Sequence edits to a minibinder against Persicobacter thiamine phosphate synthase

The target was thiamine phosphate synthase from Persicobacter, an enzyme of vitamin B1 biosynthesis, and its sequence here may represent a single domain. The site was a mostly helical surface with both hydrophobic and charged side chains. All structures and outcomes below were predicted computationally, and none was checked by experiment.

Target sequence: MERLIYISQGKTPAIQLENIAFACQVGVKWVQLRLKDCDPKEVKKTALAAQKICGEHQVKLTINDHAALALSLGIPSVHLGLNDMPTDEARKLLGPSVEIGGTCNTFDHLKWHWQNGVDYVGLGPFRFTKTKTKLSPILAIEGYQRLIKQMAIAKIELPVFAIGGIKADDVYPLFNAGVYGIAISSELHHHPDPEAFVKFVEGIFQLKNTTTC

Starting binder, 93 residues: QSLVKSLDPDEQKEFRAFMRFLYGPGAGKLSDSALDNFYVDDDESLNSPAARRNRRRAQAAMAGSSSAPDVRIVKKSELQLSFEVYLQAKRDQ

In silico complex, binder last:
Amino acid sequence: MERLIYISQGKTPAIQLENIAFACQVGVKWVQLRLKDCDPKEVKKTALAAQKICGEHQVKLTINDHAALALSLGIPSVHLGLNDMPTDEARKLLGPSVEIGGTCNTFDHLKWHWQNGVDYVGLGPFRFTKTKTKLSPILAIEGYQRLIKQMAIAKIELPVFAIGGIKADDVYPLFNAGVYGIAISSELHHHPDPEAFVKFVEGIFQLKNTTTC
Amino acid sequence: QSLVKSLDPDEQKEFRAFMRFLYGPGAGKLSDSALDNFYVDDDESLNSPAARRNRRRAQAAMAGSSSAPDVRIVKKSELQLSFEVYLQAKRDQ
């Protein structure tokens, strides 16, 4: 399982596909297609185009929300937000072999997803971002440390990806807090050296975690 | 001892590029003593008075005409390890 997820962004599906191609070109190995407020025909068309781009670069593609569409297109990875299809329903629909990720903000959300047989969680928000106006409290480093400790006490083994406004100087502290990886969107486009940024993230998450003492 | 002073001139140039990479353009222009505020010694708690003072100084140094962003400081060995990972990332380009 890769340690860096790029979550697509862009005002239009065409811009989202351009941004996906850019992410692939700079060495991202896992893309999540996330379309908001898009009609079903356009979602399908964009998902097929994203599948082609990612396939040409040997990049993993995950579909955000649209579980039935992912099934119909043979895309074996879906990520579900808290207001999307519940992850227990998604497991029944998709079967045992499709990868399912779940969004969580709290330990209770994480435990629910784990009980439903999800393969990973996106835990956030780490920091406030301009793209989110919802009233979810930020976690910061301390929040990740607390939740990972709760997981250890409960004997929950599940990959946790940190998400929400992550910058280059947050990468090592998040790794040291014990997250499995990170998810980014706008930082890939704003960082002056995105290729080095991708390699840096991969390199940090290859280090031995020294926080287990 | 100062991390920057322990580096040779070519390494100091790369370390400033690394600080720009981590914290943004202003970080590469800081004095040697200002750069030392971005870490604490390995035996120092990140919540100590010294660590809080270093964080305030680092945030002030990074503040342009706006409120300083939250600057994440680390232990010296962690910054050194991250620098080694950065150098490898640049070699692999």

Initially, F21 in the binder's first helix lay against target H191, A196, F197 and F200, while binder L22 and Y23 covered target A168 and D169. Binder loop residues R72 and V74 met target P173, and the binder's fifth helix ran across target Y172, K199, F200, G203, I204 and L207. Each design was made from, and compared with, the best so far, termed the parent.

Carrying F21V/R72Y, the binder was predicted to be greatly impaired in binding. No reliable complex emerged. Valine lacks the reach of the ring that had met target F197 and F200, and tyrosine cannot reproduce the salt bridge from binder R72 to target D170. Either loss could have been responsible, and the parent was kept.

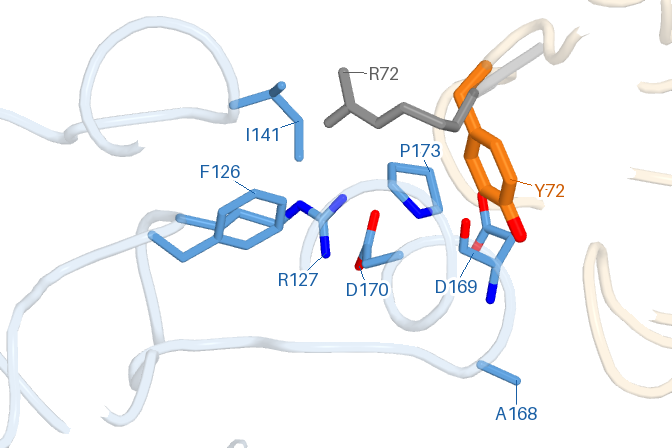
R72Y overlaid on the parent's pose, with the old side chain gray, the new one orange, and target residues including R127, D170 and P173 blue. Only one of the repeated predictions is pictured each time, with dashes for its possible hydrogen bonds; the text goes by what most predictions agree on, which may be fewer bonds.

The predicted effect of F21G/Y23K on affinity was strongly detrimental. The variant could not be placed with confidence and was dropped. Glycine removed the ring lying against target F200 and may also have loosened the helix, while lysine replaced a tyrosine resting on target D169.

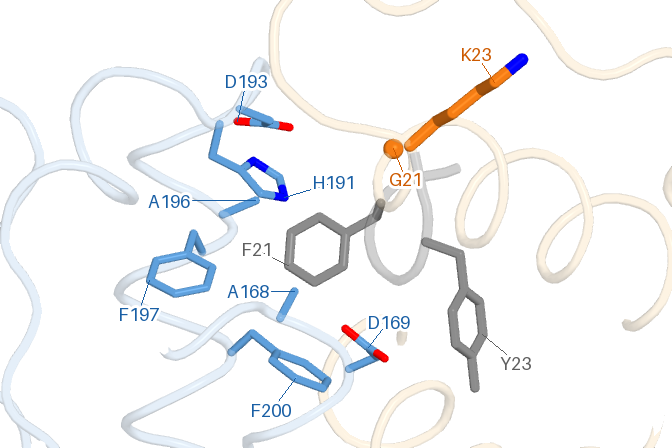
F21G/Y23K overlaid on the parent's pose, near target D169, H191, F197 and F200.

The R55L/V74F variant was expected to bind more tightly than the parent. In the binder's loop, V74 had touched only target P173, whereas the larger F74 also reached D169. Position 55, in the fourth helix, had no lasting contact in either form. Binder Y23 gained a hydrogen bond to target D169, and binder F18 and F21 reached target F200 and A168, respectively, although binder L22 left F200. Broader packing offered a plausible explanation, but the edits were not tested separately. Both were carried forward.

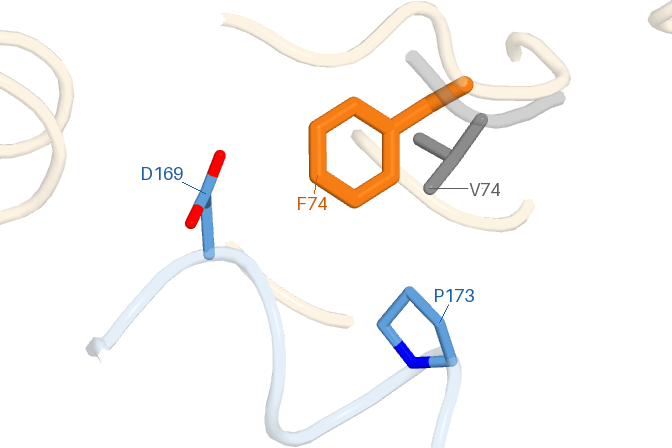
V74F beside target D169 and P173.

With K29E/S66E, predicted binding was essentially unchanged. Neither position, in the second helix and a loop respectively, engaged the target before or after. Binder D70 gained contact with target R127, while binder F18 left target F200 and hydrogen bonds from binder Y23 and R72 to target D169 disappeared. The parent was retained.

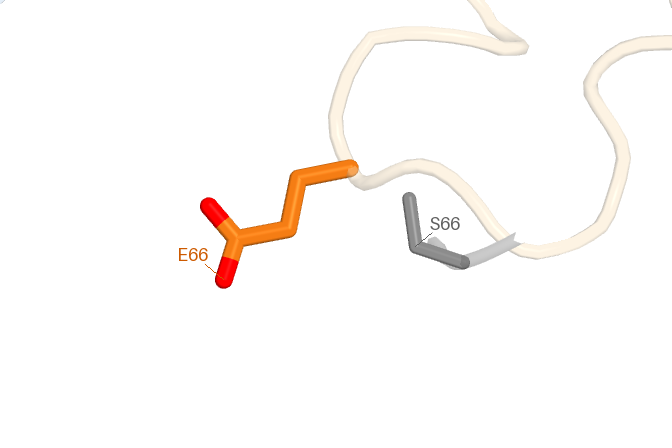
S66E with the parent overlaid on the new pose and no target residue close enough to draw.

The computed effect of F21L/V71L on affinity was a large loss. No dependable binding pose was found, and the edits were discarded. Binder loop residue V71 had only grazed target D169, whereas binder F21 had been extensively packed. Leucine may have been a poor substitute for the flat ring, though a penalty from V71L could not be excluded.

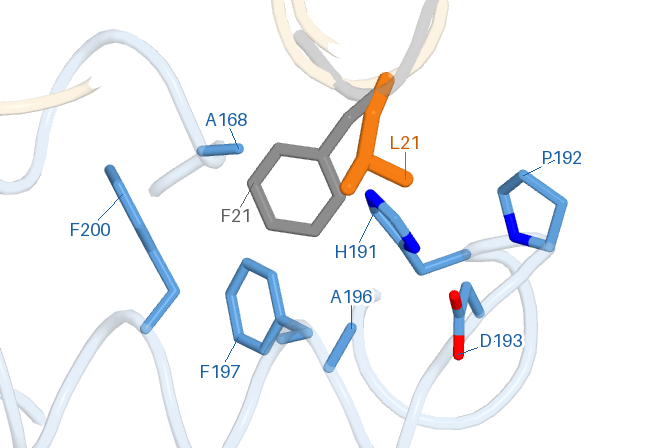
F21L overlaid on the parent's pose, among target H191, A196, F197 and F200.

The E78A/S82R variant was expected to bind far less tightly than the parent. In the binder's fifth helix, E78 had rested on target Y172 and S82 on target F200. Alanine shortened the first side chain, and arginine brought a long, charged one toward an aromatic surface. Without a credible complex the cause remained uncertain, and neither edit was kept.

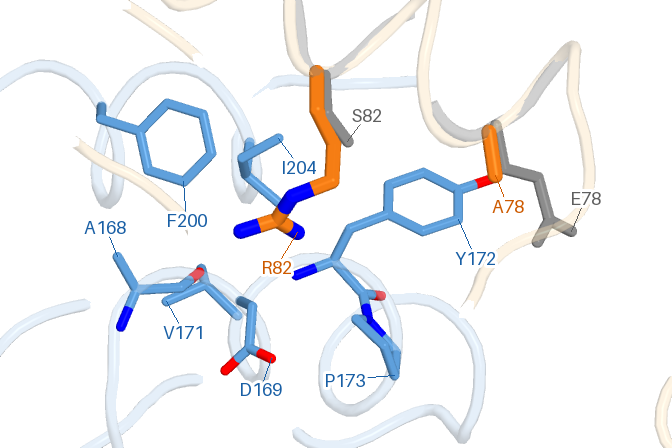
E78A/S82R overlaid on the parent's pose, near target Y172, F200 and I204.

Carrying L22N/K90R, the binder was predicted to be severely weakened in binding. Its placement was unresolved, and the parent stood. Binder L22 had covered target A168 and D169, and binder K90, in the fifth helix, had formed a salt bridge with target D193. Asparagine made a nonpolar contact residue polar, chemically the larger change, while arginine preserved the charge in a different shape.

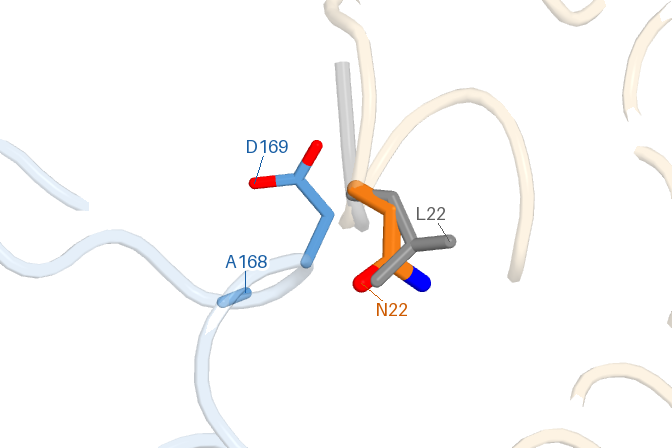
L22N overlaid on the parent's pose, beside target A168 and D169.

The modelled effect of S82E/D92S on affinity was highly unfavorable. The binder adopted a different pose, in which these fifth-helix positions lost their respective contacts with target F200 and K199. A carboxylate may have been ill suited to the phenylalanine surface, and serine removed a negative charge near the lysine. The pair was rejected.

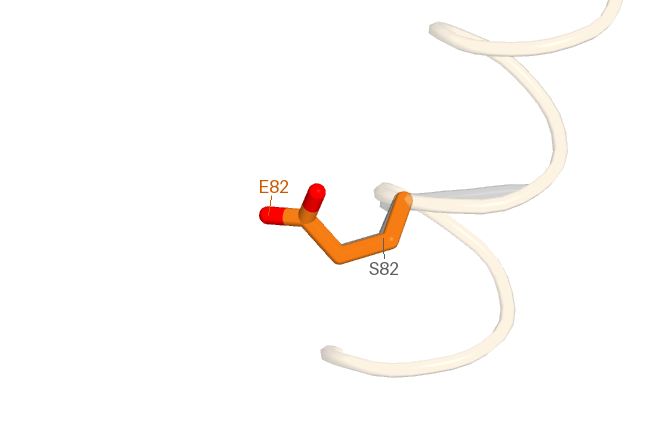
S82E with the parent overlaid on the new pose and no target residue within drawing range.

The V85W/Q93H variant was expected to bind much more weakly than the parent. It gave no trustworthy complex and was set aside. Binder V85, in the fifth helix, had fitted against target F200, G203, I204 and L207, where tryptophan may have been too bulky. Histidine could also have disturbed the hydrogen bond from the binder's terminal Q93 to target D193.

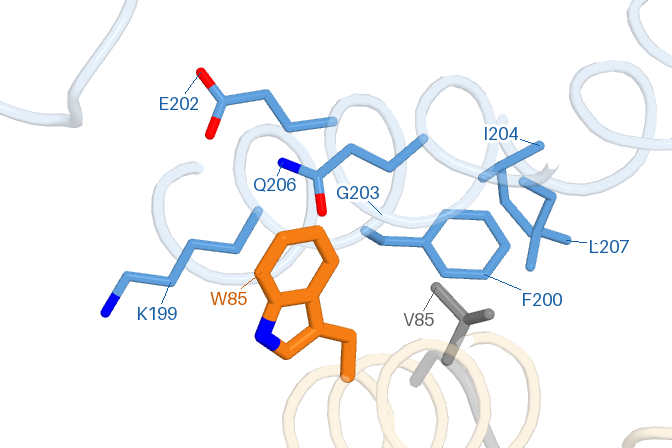
V85W among target F200, G203, I204 and L207.

With N47D/S82L, predicted binding improved over the parent. Binder S82 had touched only target F200, but leucine spanned Y172, F200 and I204. Binder loop position 47 made no persistent contact either way. Binder L22 regained target F200, while binder F18 and F21 lost target F200 and A168, respectively, and binder Y23 lost its hydrogen bond. A hydrophobic preference at position 82 would fit this result and the losses with arginine and glutamate, although each came with a second edit. This design became the parent.

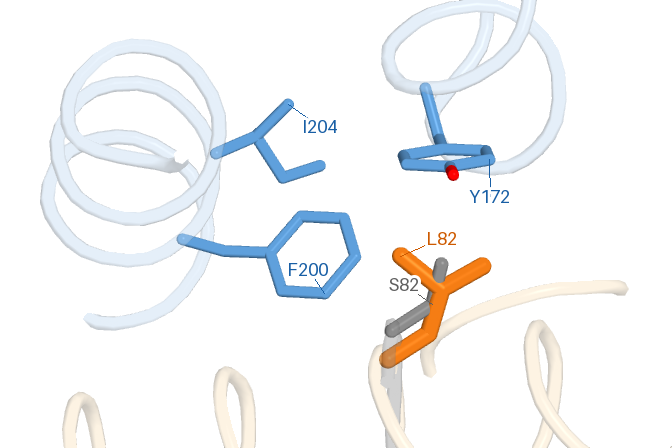
S82L beside target Y172, F200 and I204.

The predicted effect of A89L/Q93L on affinity was detrimental. Both leucines, at the binder's C-terminal end, added contact with target A196, but the hydrogen bond to target D193 was lost. Binder Y86 and D92 also parted from target F200 and K199, respectively, suggesting that added bulk may have shifted the fifth helix. The edits were not kept.

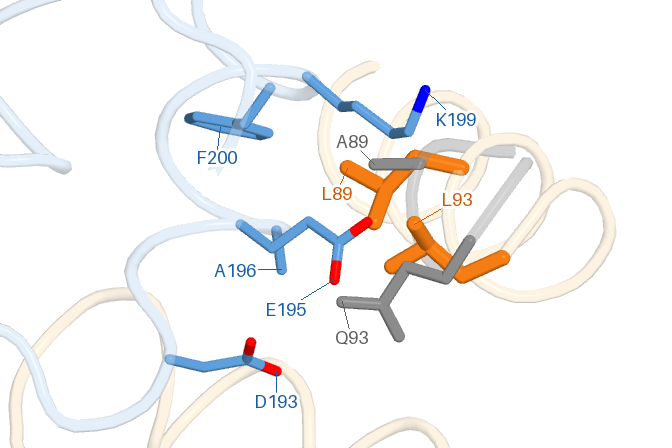
A89L/Q93L near target D193, A196, K199 and F200.

The N37Y/S66E variant was expected to bind about as well as the parent. Neither the third-helix position nor the loop position held a stable target contact before or after, consistent with the neutral result. The parent remained in place.

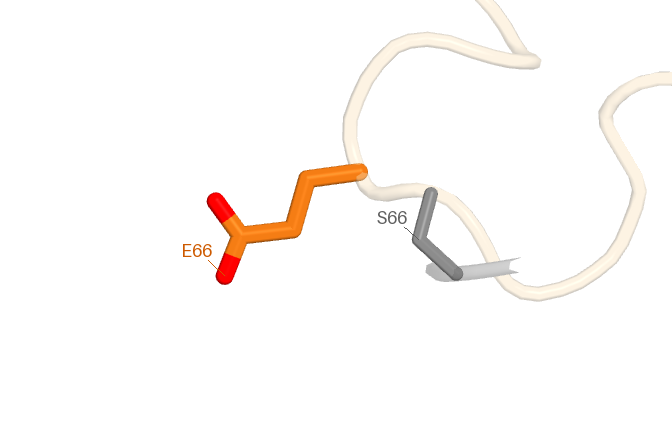
S66E with the parent superimposed on the variant's pose and no target residue near enough to show.

Carrying V4F/P69E, the binder showed little change in computed binding. Both loop positions stayed out of regular contact with the target. Binder Q93 lost its contact with target K199 at no evident cost, and the design was not adopted.

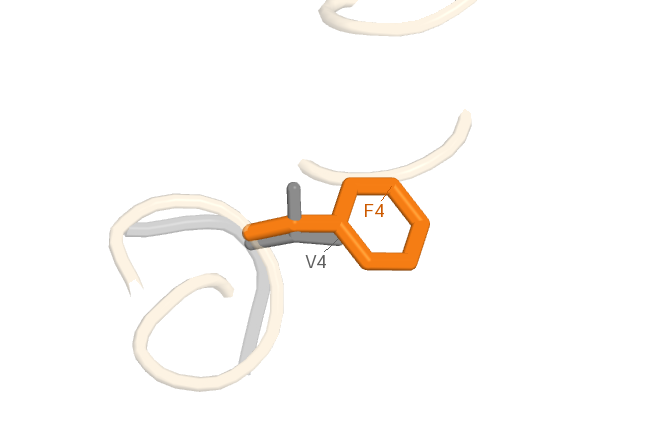
V4F, with no target residue close enough to draw.

No appreciable effect on affinity was predicted for D8S/K29E. The edits removed a charge from a loop and reversed one in the second helix, but neither position engaged the target in either form. The parent was kept.

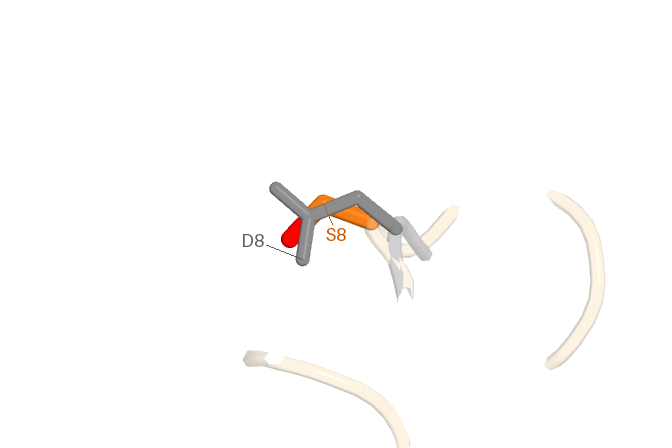
D8S, with no target residue within drawing range.

The F21L/Y23K variant was expected to bind less tightly than the parent. Binder L21 kept the backbone hydrogen bond to target H191 and still met A196 and F200, but no longer reached F197. Binder K23 formed a salt bridge with target D169, and binder F18 gained target F200. Meanwhile, binder L22, A89 and D92 lost target A168, F200 and K199, respectively. The new charge pair apparently did not offset the reduced packing, and the design was dropped.

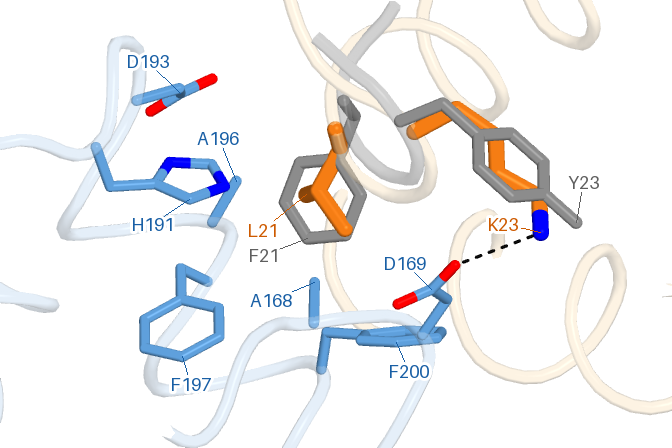
F21L/Y23K near target D169, H191, F197 and F200.

With K29E/N37Y, modelled binding was comparable to the parent's. These positions in the second and third helices lacked sustained target contacts, so the new charge and ring presumably had little to act on. Neither was carried forward.

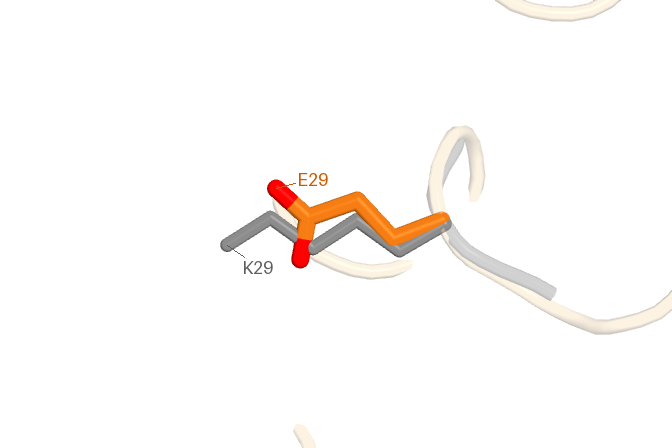
K29E, with no target residue near enough to show.

The computed effect of F21L/L22T on affinity was severely detrimental. No bound arrangement was reliably defined, and the parent was retained. The edits removed the ring facing target F197 and shortened the neighboring leucine, which had covered target A168, D169 and F200. Threonine is also more polar and less favorable in helices, so the two changes may have compounded each other.

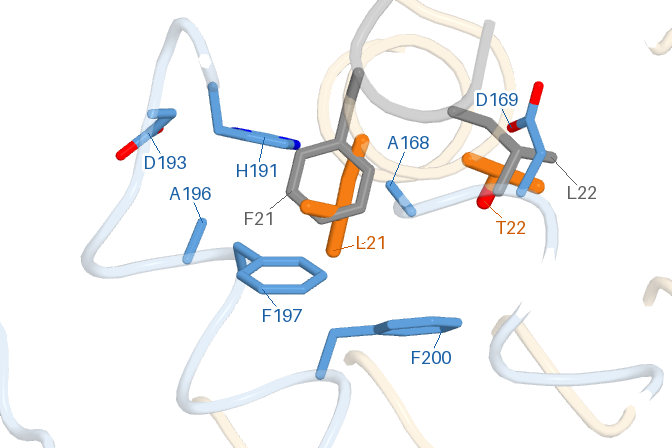
F21L/L22T near target A168, D169, F197 and F200.

The K90R/Q93K variant was expected to bind about as tightly as the parent. Binder R90 only brushed target D193 and A196, but binder K93 took over the salt bridge to D193 in place of glutamine's hydrogen bond. Position 93 also exchanged target K199 for A196, and binder D92 lost K199. The relocated charge pair may explain the even outcome, and the edits were not adopted.

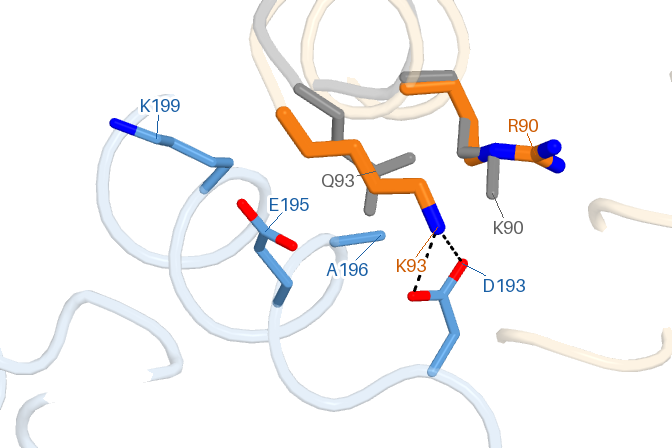
K90R/Q93K beside target D193, E195, A196 and K199.

The best design overall carried N47D/R55L/V74F/S82L. It had a confidently modelled interface and was predicted to bind far better than the starting binder.

Final sequence: QSLVKSLDPDEQKEFRAFMRFLYGPGAGKLSDSALDNFYVDDDESLDSPAARRNLRRAQAAMAGSSSAPDVRIFKKSELQLLFEVYLQAKRDQ

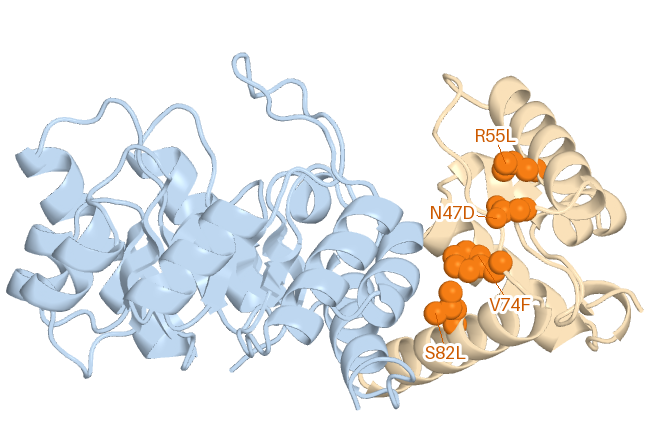
The final complex, with the target pale blue, the binder pale orange and the N47D/R55L/V74F/S82L side chains as orange spheres.

Taken together, the predictions favored well-fitted hydrophobic packing around target F200, although paired edits left individual preferences as inferences. In the binder's first helix, they favored an aromatic F21 reaching target F197, with a nonpolar L22 beside it. In the fifth helix, they favored leucine at 82 against target Y172, F200 and I204, with compact residues at 85 and 89. In the loop, they favored phenylalanine at 74 over target D169 and P173. Around this core, the best design had salt bridges from binder D70, R72 and K90 to target R127, D170 and D193, respectively, and lysine at 93 appeared able to supply the last. Designs that shrank position 21, made 22 polar, charged 82, or enlarged 85 or 89 were disfavored, and those that changed only positions outside the interface brought no predicted gain.